Substitutions in an antibody Fv modelled against CheD

A loop phenylalanine, flanked by glycine and aspartate, marks the binding site on the probable chemoreceptor glutamine deamidase CheD from Natrialbaceae. The site also takes in neighboring loops and an acidic helix. All structures and binding effects described here come from computation, not experiment.

Target: MAEPTPIQVGISEYDFSTDGRPLVTNGVGSCVVVVLVDDKASVSGMLHFMLPESRQTGNRDHDAKFADTGIEEMIAAFEAHGGRLTRAWAKLAGGASMFDFDGFDVPIGEQNVEAARDILAAQDVPLRATDVGGNEGRQVTFEPSSGDLLVKTADGGVRRL

Starting Fv: VH: EVQLVESGGGLVQPGGSLRLSCATSGYINKYTPTHWVRQAPGKGLEWVASILQKDGSTNYNQRFKGRFTISLDKSKRTAYLQMNSLRAEDTAVYYCASNLGLILAYWGQGTLVTVSS VL: DIQMTQSPSSLSASVGDRVTITCRASQSLDFLEVDLLHWYQQKPGKAPKVLISYASYLQSGVPSRFSGSGSGTDFTLTISSLQPEDFATYYCQHVYNKPTTFGQGTKVEIK

Structure prediction before any mutation:
Amino acid sequence: MAEPTPIQVGISEYDFSTDGRPLVTNGVGSCVVVVLVDDKASVSGMLHFMLPESRQTGNRDHDAKFADTGIEEMIAAFEAHGGRLTRAWAKLAGGASMFDFDGFDVPIGEQNVEAARDILAAQDVPLRATDVGGNEGRQVTFEPSSGDLLVKTADGGVRRL
Amino acid sequence: EVQLVESGGGLVQPGGSLRLSCATSGYINKYTPTHWVRQAPGKGLEWVASILQKDGSTNYNQRFKGRFTISLDKSKRTAYLQMNSLRAEDTAVYYCASNLGLILAYWGQGTLVTVSS
Amino acid sequence: DIQMTQSPSSLSASVGDRVTITCRASQSLDFLEVDLLHWYQQKPGKAPKVLISYASYLQSGVPSRFSGSGSGTDFTLTISSLQPEDFATYYCQHVYNKPTTFGQGTKVEIK
């Protein structure tokens, strides 16, 4: 049988799979991918965010560019899809050191990873696996059927988490 | 809450040296740099240097190349700015600051350095 | 280095006035539809305080009369109705690359 078409998640976006379709995102450099899963409800979310914190207040439309607003919005949408945060677990990938995206003296990839870790910990969401850091871009696929995160790098290597 | 406190400012003659301290309290993750930013009297803000807590890596504004050295004592949670070969134009308030993301969100009160004969 | 040019260098205004300050960068500060520019307020004898991050994001505890706009190379800080506590010097800052640089500042004085 041919595999179903994956759900594509762009930079600064999130989306959900409730029917077993894989979620895939490309262009993961210093950005971080967060996968949030409730196995019992069959709800899997993927977020691809770029920057650690906005520190914004007031109302803006959904903003998945940042860890703080993006993870908050993904959690709210996860619950709207029937996921329960008390059953959820997460996986992370990304946070590479990309020379051409290095802001002033701030290791953005590593800060993105730490922001995601801190926010997930504050929500009591266990982090089951990570593939973070390094200096290469990633393509990331999440398979709801297995719970596996597949990480592909430009050299053709594939890691299964 | 994060707090930064500078010390070590004072009057020094041209050609002299001075070491500034920046003591930090509260939570700062290891990927958060500490910066020195200065402001000459009646003038704007000028970034001087930074040091990353995780690995001690440093970056300098090239304008100060060779005269200023930033360092860190993790056990004392204190960053230092060693200033040598001081000139009158180095007279300024020196602030330490620290990031939240790419934002200089935390600042000390500043310490005044006066370079005058 | 990226140069940040603010205009005006100073202005006098009355309480209730709308105030507009501009900042121009010598090259684009855009990174994937995020502008890597911040606005700070500094009162005499005090350290700077961040008002607006990433060109337009109002920081926690900052009154809603402050707003930021613009993209690429041209940015604007607006105070919709000036209050007595807003008389200060305002700085833009880029965080696009090393070294970070600040605009020369705009002093807002009471008329």

The prefixes H: and L: denote the binder's heavy and light chains, and target residues have no prefix. Numbering is sequential along each chain. Each step modifies the best design so far and is compared with it.

Step 1. With H:N29->R, H:L104->V and L:F31->L, predicted binding is stronger. In CDR-H1, the asparagine makes no lasting contact, whereas arginine forms salt bridges with E53 and D118 and lies against E114 and A115. A long cationic side chain suits this acidic patch and is the likeliest source of the gain. L:L31 trades M50 for F104 while keeping F101, and H:104 stays clear of the target. All three substitutions are carried forward.

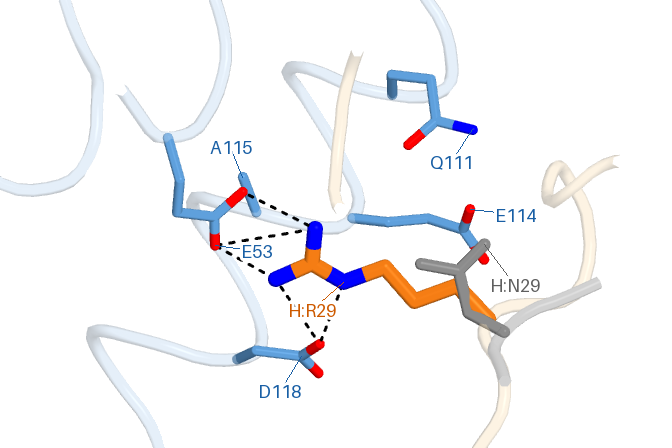
H:N29->R beside E53, E114, A115 and D118, with the old side chain gray, the new one orange and target residues blue. Throughout, dashed lines are the polar contacts of just the one model drawn; the text follows the consensus of the predictions, so the two can differ.

Step 2. Predicted affinity increases with L:L31->Y, L:Y57->R and L:K98->T. In CDR-L1, the tyrosine hydrogen-bonds to S30 and meets M50 and L51 in place of F104. In CDR-L2, L:R57 turns a hydrogen bond with D63 into a salt bridge while staying against Q56 and F66. L:T98 replaces lysine's contact along G103 to D105 with a hydrogen bond to the D105 backbone. Any of these polar pairings could contribute, and all three substitutions are kept.

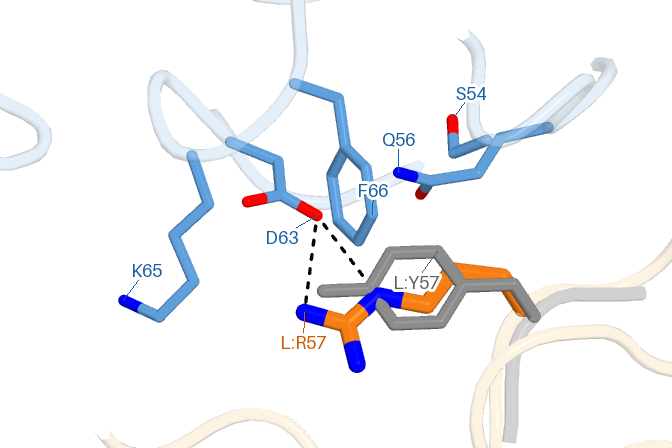
L:Y57->R with target residues Q56, D63 and F66.

Step 3. The design carrying H:T32->I, H:L52->I and L:L58->S is predicted to bind more weakly. H:L52 rests on P107, which the differently branched isoleucine only grazes. L:S58 loses the backbone-to-backbone hydrogen bond with T57, perhaps through a shift in the loop, since serine has the same backbone groups. H:32 remains marginal near Q111. The substitutions are dropped.

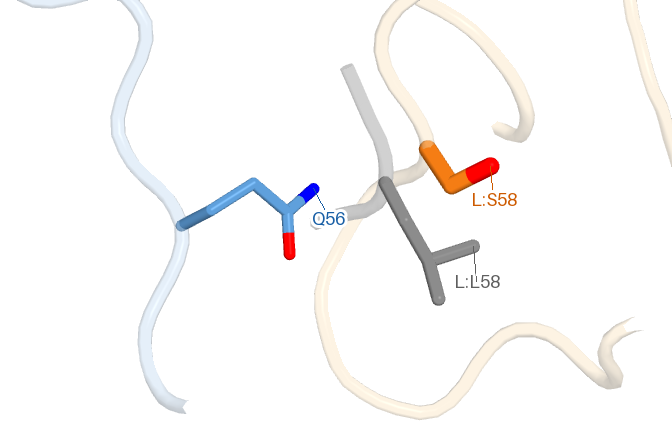
L:L58->S near target residue Q56.

Step 4. H:P33->G, H:I103->Y and L:Y96->F together have a negative predicted effect. Glycine gives up proline's contact with V106, and L:F96 largely withdraws from F101. In CDR-H3, H:Y103 gains a hydrogen bond to the S54 backbone but loses isoleucine's contact with R55. New contacts elsewhere apparently fail to offset the losses, which include hydrogen bonds to Q111 and D105. The set is discarded.

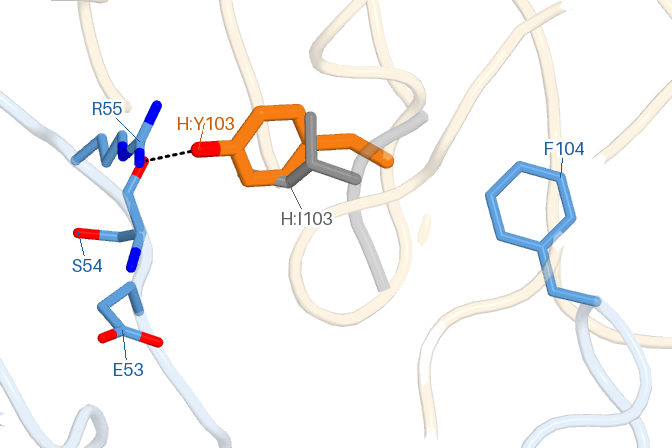
H:I103->Y with target residues E53, S54 and R55.

Step 5. After H:I103->T, L:Y31->F and L:T98->L, the modelled interaction gets weaker. The smaller H:T103 no longer reaches S54 or R55. The light-chain substitutions each remove a hydroxyl: L:F31 stays among hydrophobic residues but cannot bond to S30, and L:L98 touches D105 without bonding to its backbone. Nonpolar contact seems a poor exchange for these bonds, though the threonine may share the cost. None is retained.

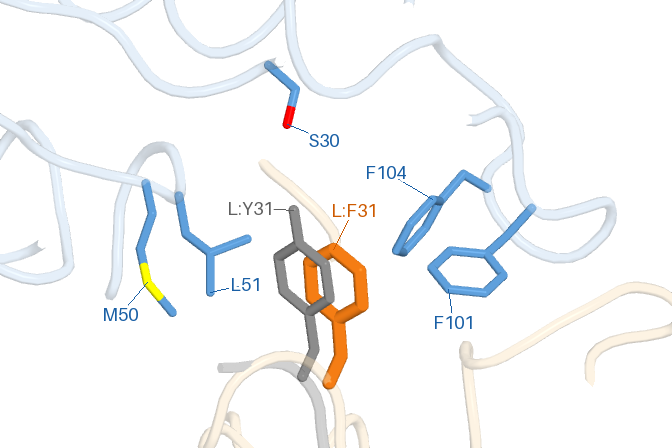
L:Y31->F with target residues S30, L51, F101 and F104.

Step 6. Predicted affinity decreases with H:Y31->R, H:L100->I and L:T100->I. H:R31 gains a salt bridge with E110 but loses tyrosine's contact with P107 and its backbone hydrogen bond to E114. H:I100 preserves the contacts with E53 and R55, while L:I100 leaves F104. An added charge pair evidently does not guarantee a net gain, and the best design so far stands.

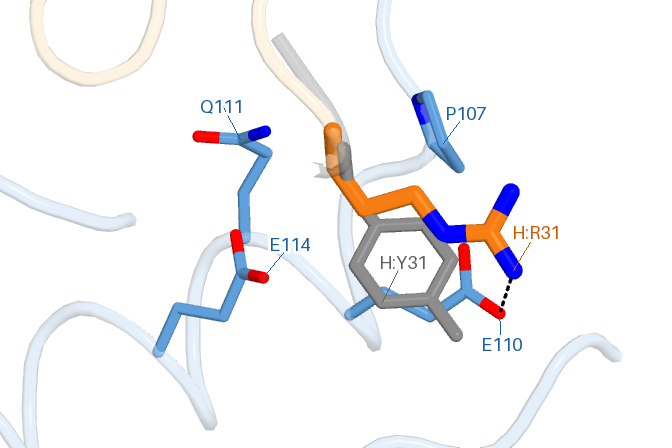
H:Y31->R with target residues P107, E110, Q111 and E114.

Step 7. Combining H:T32->S, H:L102->V and L:S53->W makes predicted binding much weaker. No reliable arrangement of the complex emerges, so the new contacts are unknown. Beforehand, H:L102 lies against V106 and I108, the framework residue L:S53 bonds to the S54 backbone, and H:T32 only brushes Q111. Valine may be too short for the hydrophobic patch, or tryptophan too bulky for the serine's place. The variant is set aside.

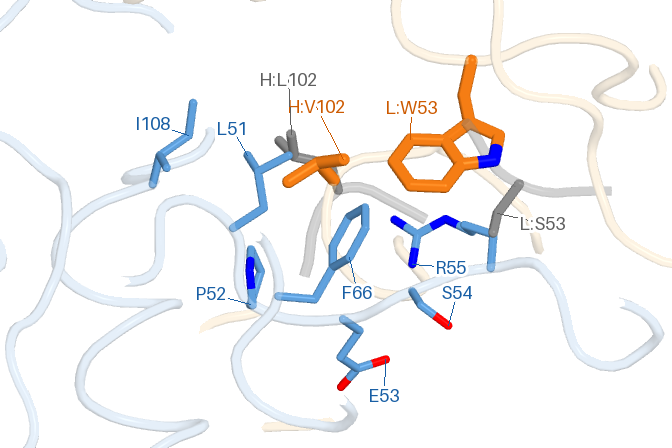
H:L102->V and L:S53->W with target residues including S54, F66 and I108.

Step 8. The predicted effect of H:G101->K and L:T100->I is strongly negative, and the complex cannot be placed with confidence. H:G101 sits near P52, V106 and Q111, where a lysine may not fit. L:T100 contacts F104, but its replacement still allows a defined complex in step 6, which points toward the lysine as the larger problem. Neither is kept.

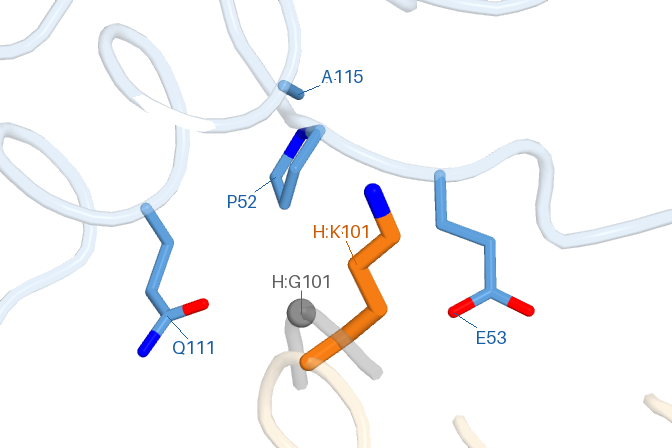
H:G101->K with target residues P52, E53, Q111 and A115.

Step 9. With L:S53->Q and L:Q59->T, the Fv is predicted to bind more weakly. Both original residues hydrogen-bond to the S54 backbone. L:Q53 bonds to the R55 backbone instead, and the short L:T59 retains little of glutamine's contact with R55. H:I103 also loses S54 and R55, suggesting a looser fit along this loop. The pair is dropped.

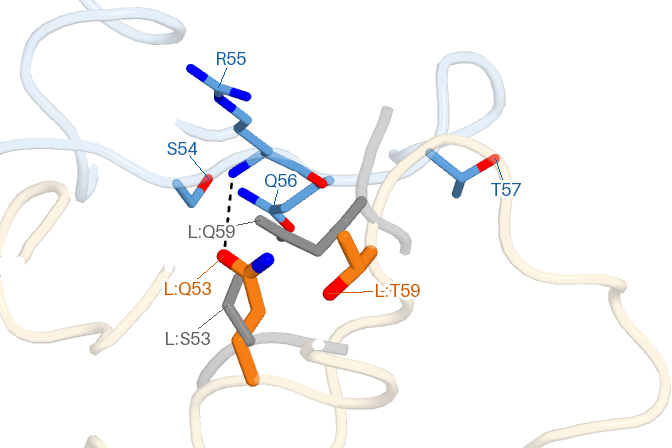
L:Q59->T and L:S53->Q with target residues S54, R55 and T57.

Step 10. H:N99->T, L:L32->M and L:E33->G leave predicted binding essentially unchanged. L:M32 keeps leucine's contact with M50 and extends to I11. H:99 near F104 and L:33 near K65 are peripheral both before and after, which may explain their tolerance. The best design so far stays in place.

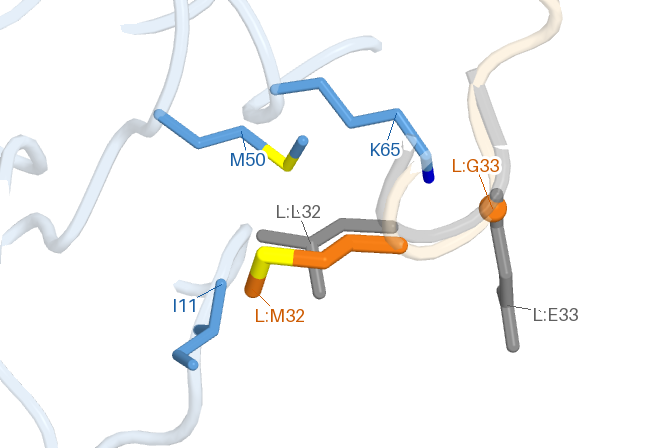
L:L32->M and L:E33->G with target residues I11, M50 and K65.

Step 11. The modelled interaction gets stronger with H:P33->K and L:Q59->Y. The lysine gives up V106 and only just reaches D105. The tyrosine stays against R55 but lacks glutamine's hydrogen bond to S54, and other heavy-chain contacts with D105 and R55 disappear. The contacts do not explain the gain, although an aromatic ring beside arginine and a positive charge near aspartate are both chemically reasonable. Both substitutions are carried forward.

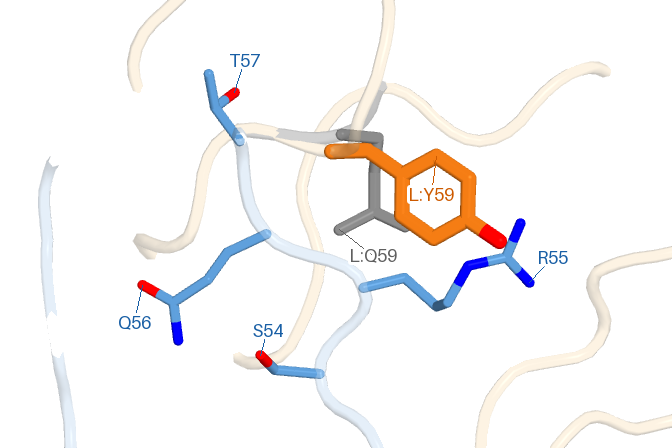
L:Q59->Y with target residues S54, R55 and T57.

Step 12. Predicted affinity decreases sharply with L:Y31->L and L:Y54->E, leaving no dependable model of the complex. L:Y31 bonds to S30 and touches L51 and I108, while L:Y54 lies against L51, S54 and F66. Leucine at L:31 is tolerated in step 1, so placing a carboxylate against the largely hydrophobic surface at L:54 is the more likely cause. Both tyrosines stay.

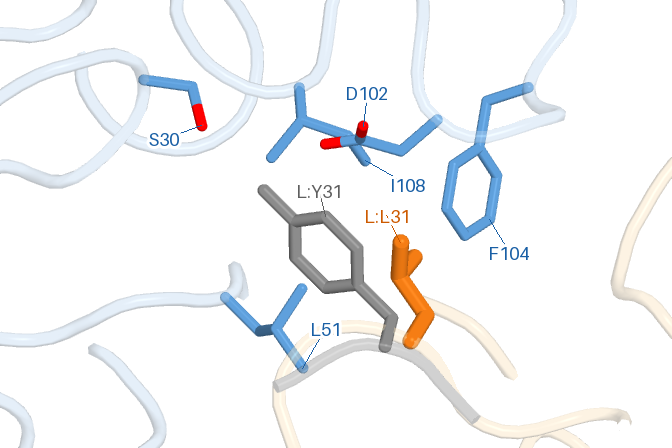
L:Y31->L with target residues S30, L51, F104 and I108.

Step 13. For H:Y31->F, H:L100->Y and L:Y96->W, the predicted effect is negative. H:F31 retains the helix contacts but loses P107, as arginine does in step 6. H:Y100 meets E53 and R55 just as leucine does, and L:W96 remains peripheral. Neighboring residues lose contacts with Q111, A115 and D118, suggesting a poorer fit against the helix. The substitutions are not kept.

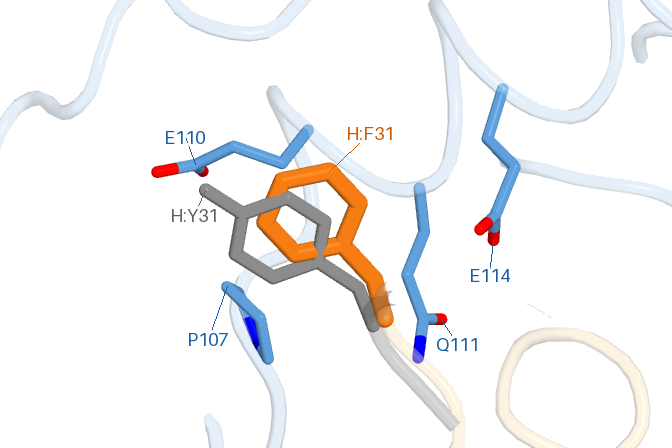
H:Y31->F with target residues P107, E110, Q111 and E114.

Step 14. Predicted binding is weaker with H:R29->Q and H:Y106->T. Neutral glutamine forfeits the salt bridges with E53 and D118, along with the contacts with E114 and A115, and neighboring H:Y27 also loses D118. H:T106 lacks tyrosine's hydrogen bond to R55. The result agrees with step 1 on the value of arginine, although neither step isolates it. The pair is discarded.

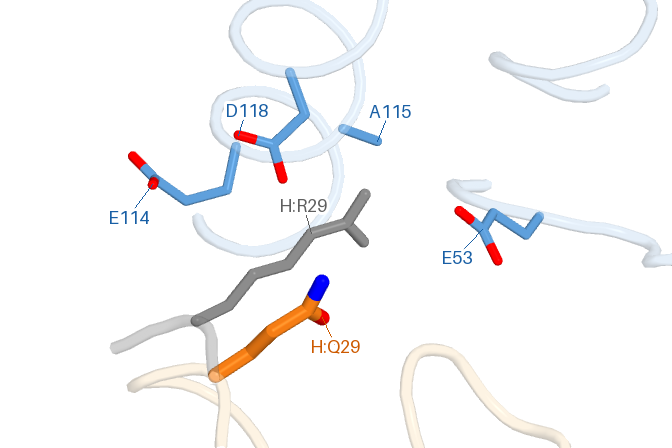
H:R29->Q with target residues E53, E114, A115 and D118.

The best design overall is that of step 11. It carries H:R29, H:K33, H:V104, L:Y31, L:R57, L:Y59 and L:T98. Its interface is modelled with confidence, and it is predicted to bind much more tightly than the starting Fv.

Final Fv: VH: EVQLVESGGGLVQPGGSLRLSCATSGYIRKYTKTHWVRQAPGKGLEWVASILQKDGSTNYNQRFKGRFTISLDKSKRTAYLQMNSLRAEDTAVYYCASNLGLIVAYWGQGTLVTVSS VL: DIQMTQSPSSLSASVGDRVTITCRASQSLDYLEVDLLHWYQQKPGKAPKVLISYASRLYSGVPSRFSGSGSGTDFTLTISSLQPEDFATYYCQHVYNTPTTFGQGTKVEIK

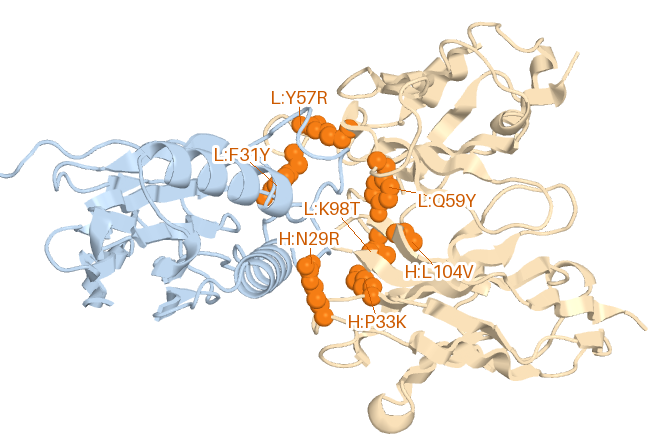
The final complex, with the target pale blue, the binder pale orange and side chains that differ from the start shown as orange spheres.

The predictions favor arginine at H:29, between E53 and D118, and at L:57, opposite D63. They favor tyrosine at H:31 against P107 and the helix, at L:31 where its hydroxyl reaches S30, at L:54 over L51 and F66, and at L:59 and H:106 beside R55. Hydrophobic side chains suit CDR-H3, with H:L102 on V106 and I108 and H:I103 against S54. Small hydroxyl-bearing residues at L:53 and L:98 supply hydrogen bonds to S54 and D105. Because every step combines substitutions, these individual preferences are inferences. The predictions argue most against added bulk at H:101 or L:53, a shorter side chain at H:102, and negative charge at L:54.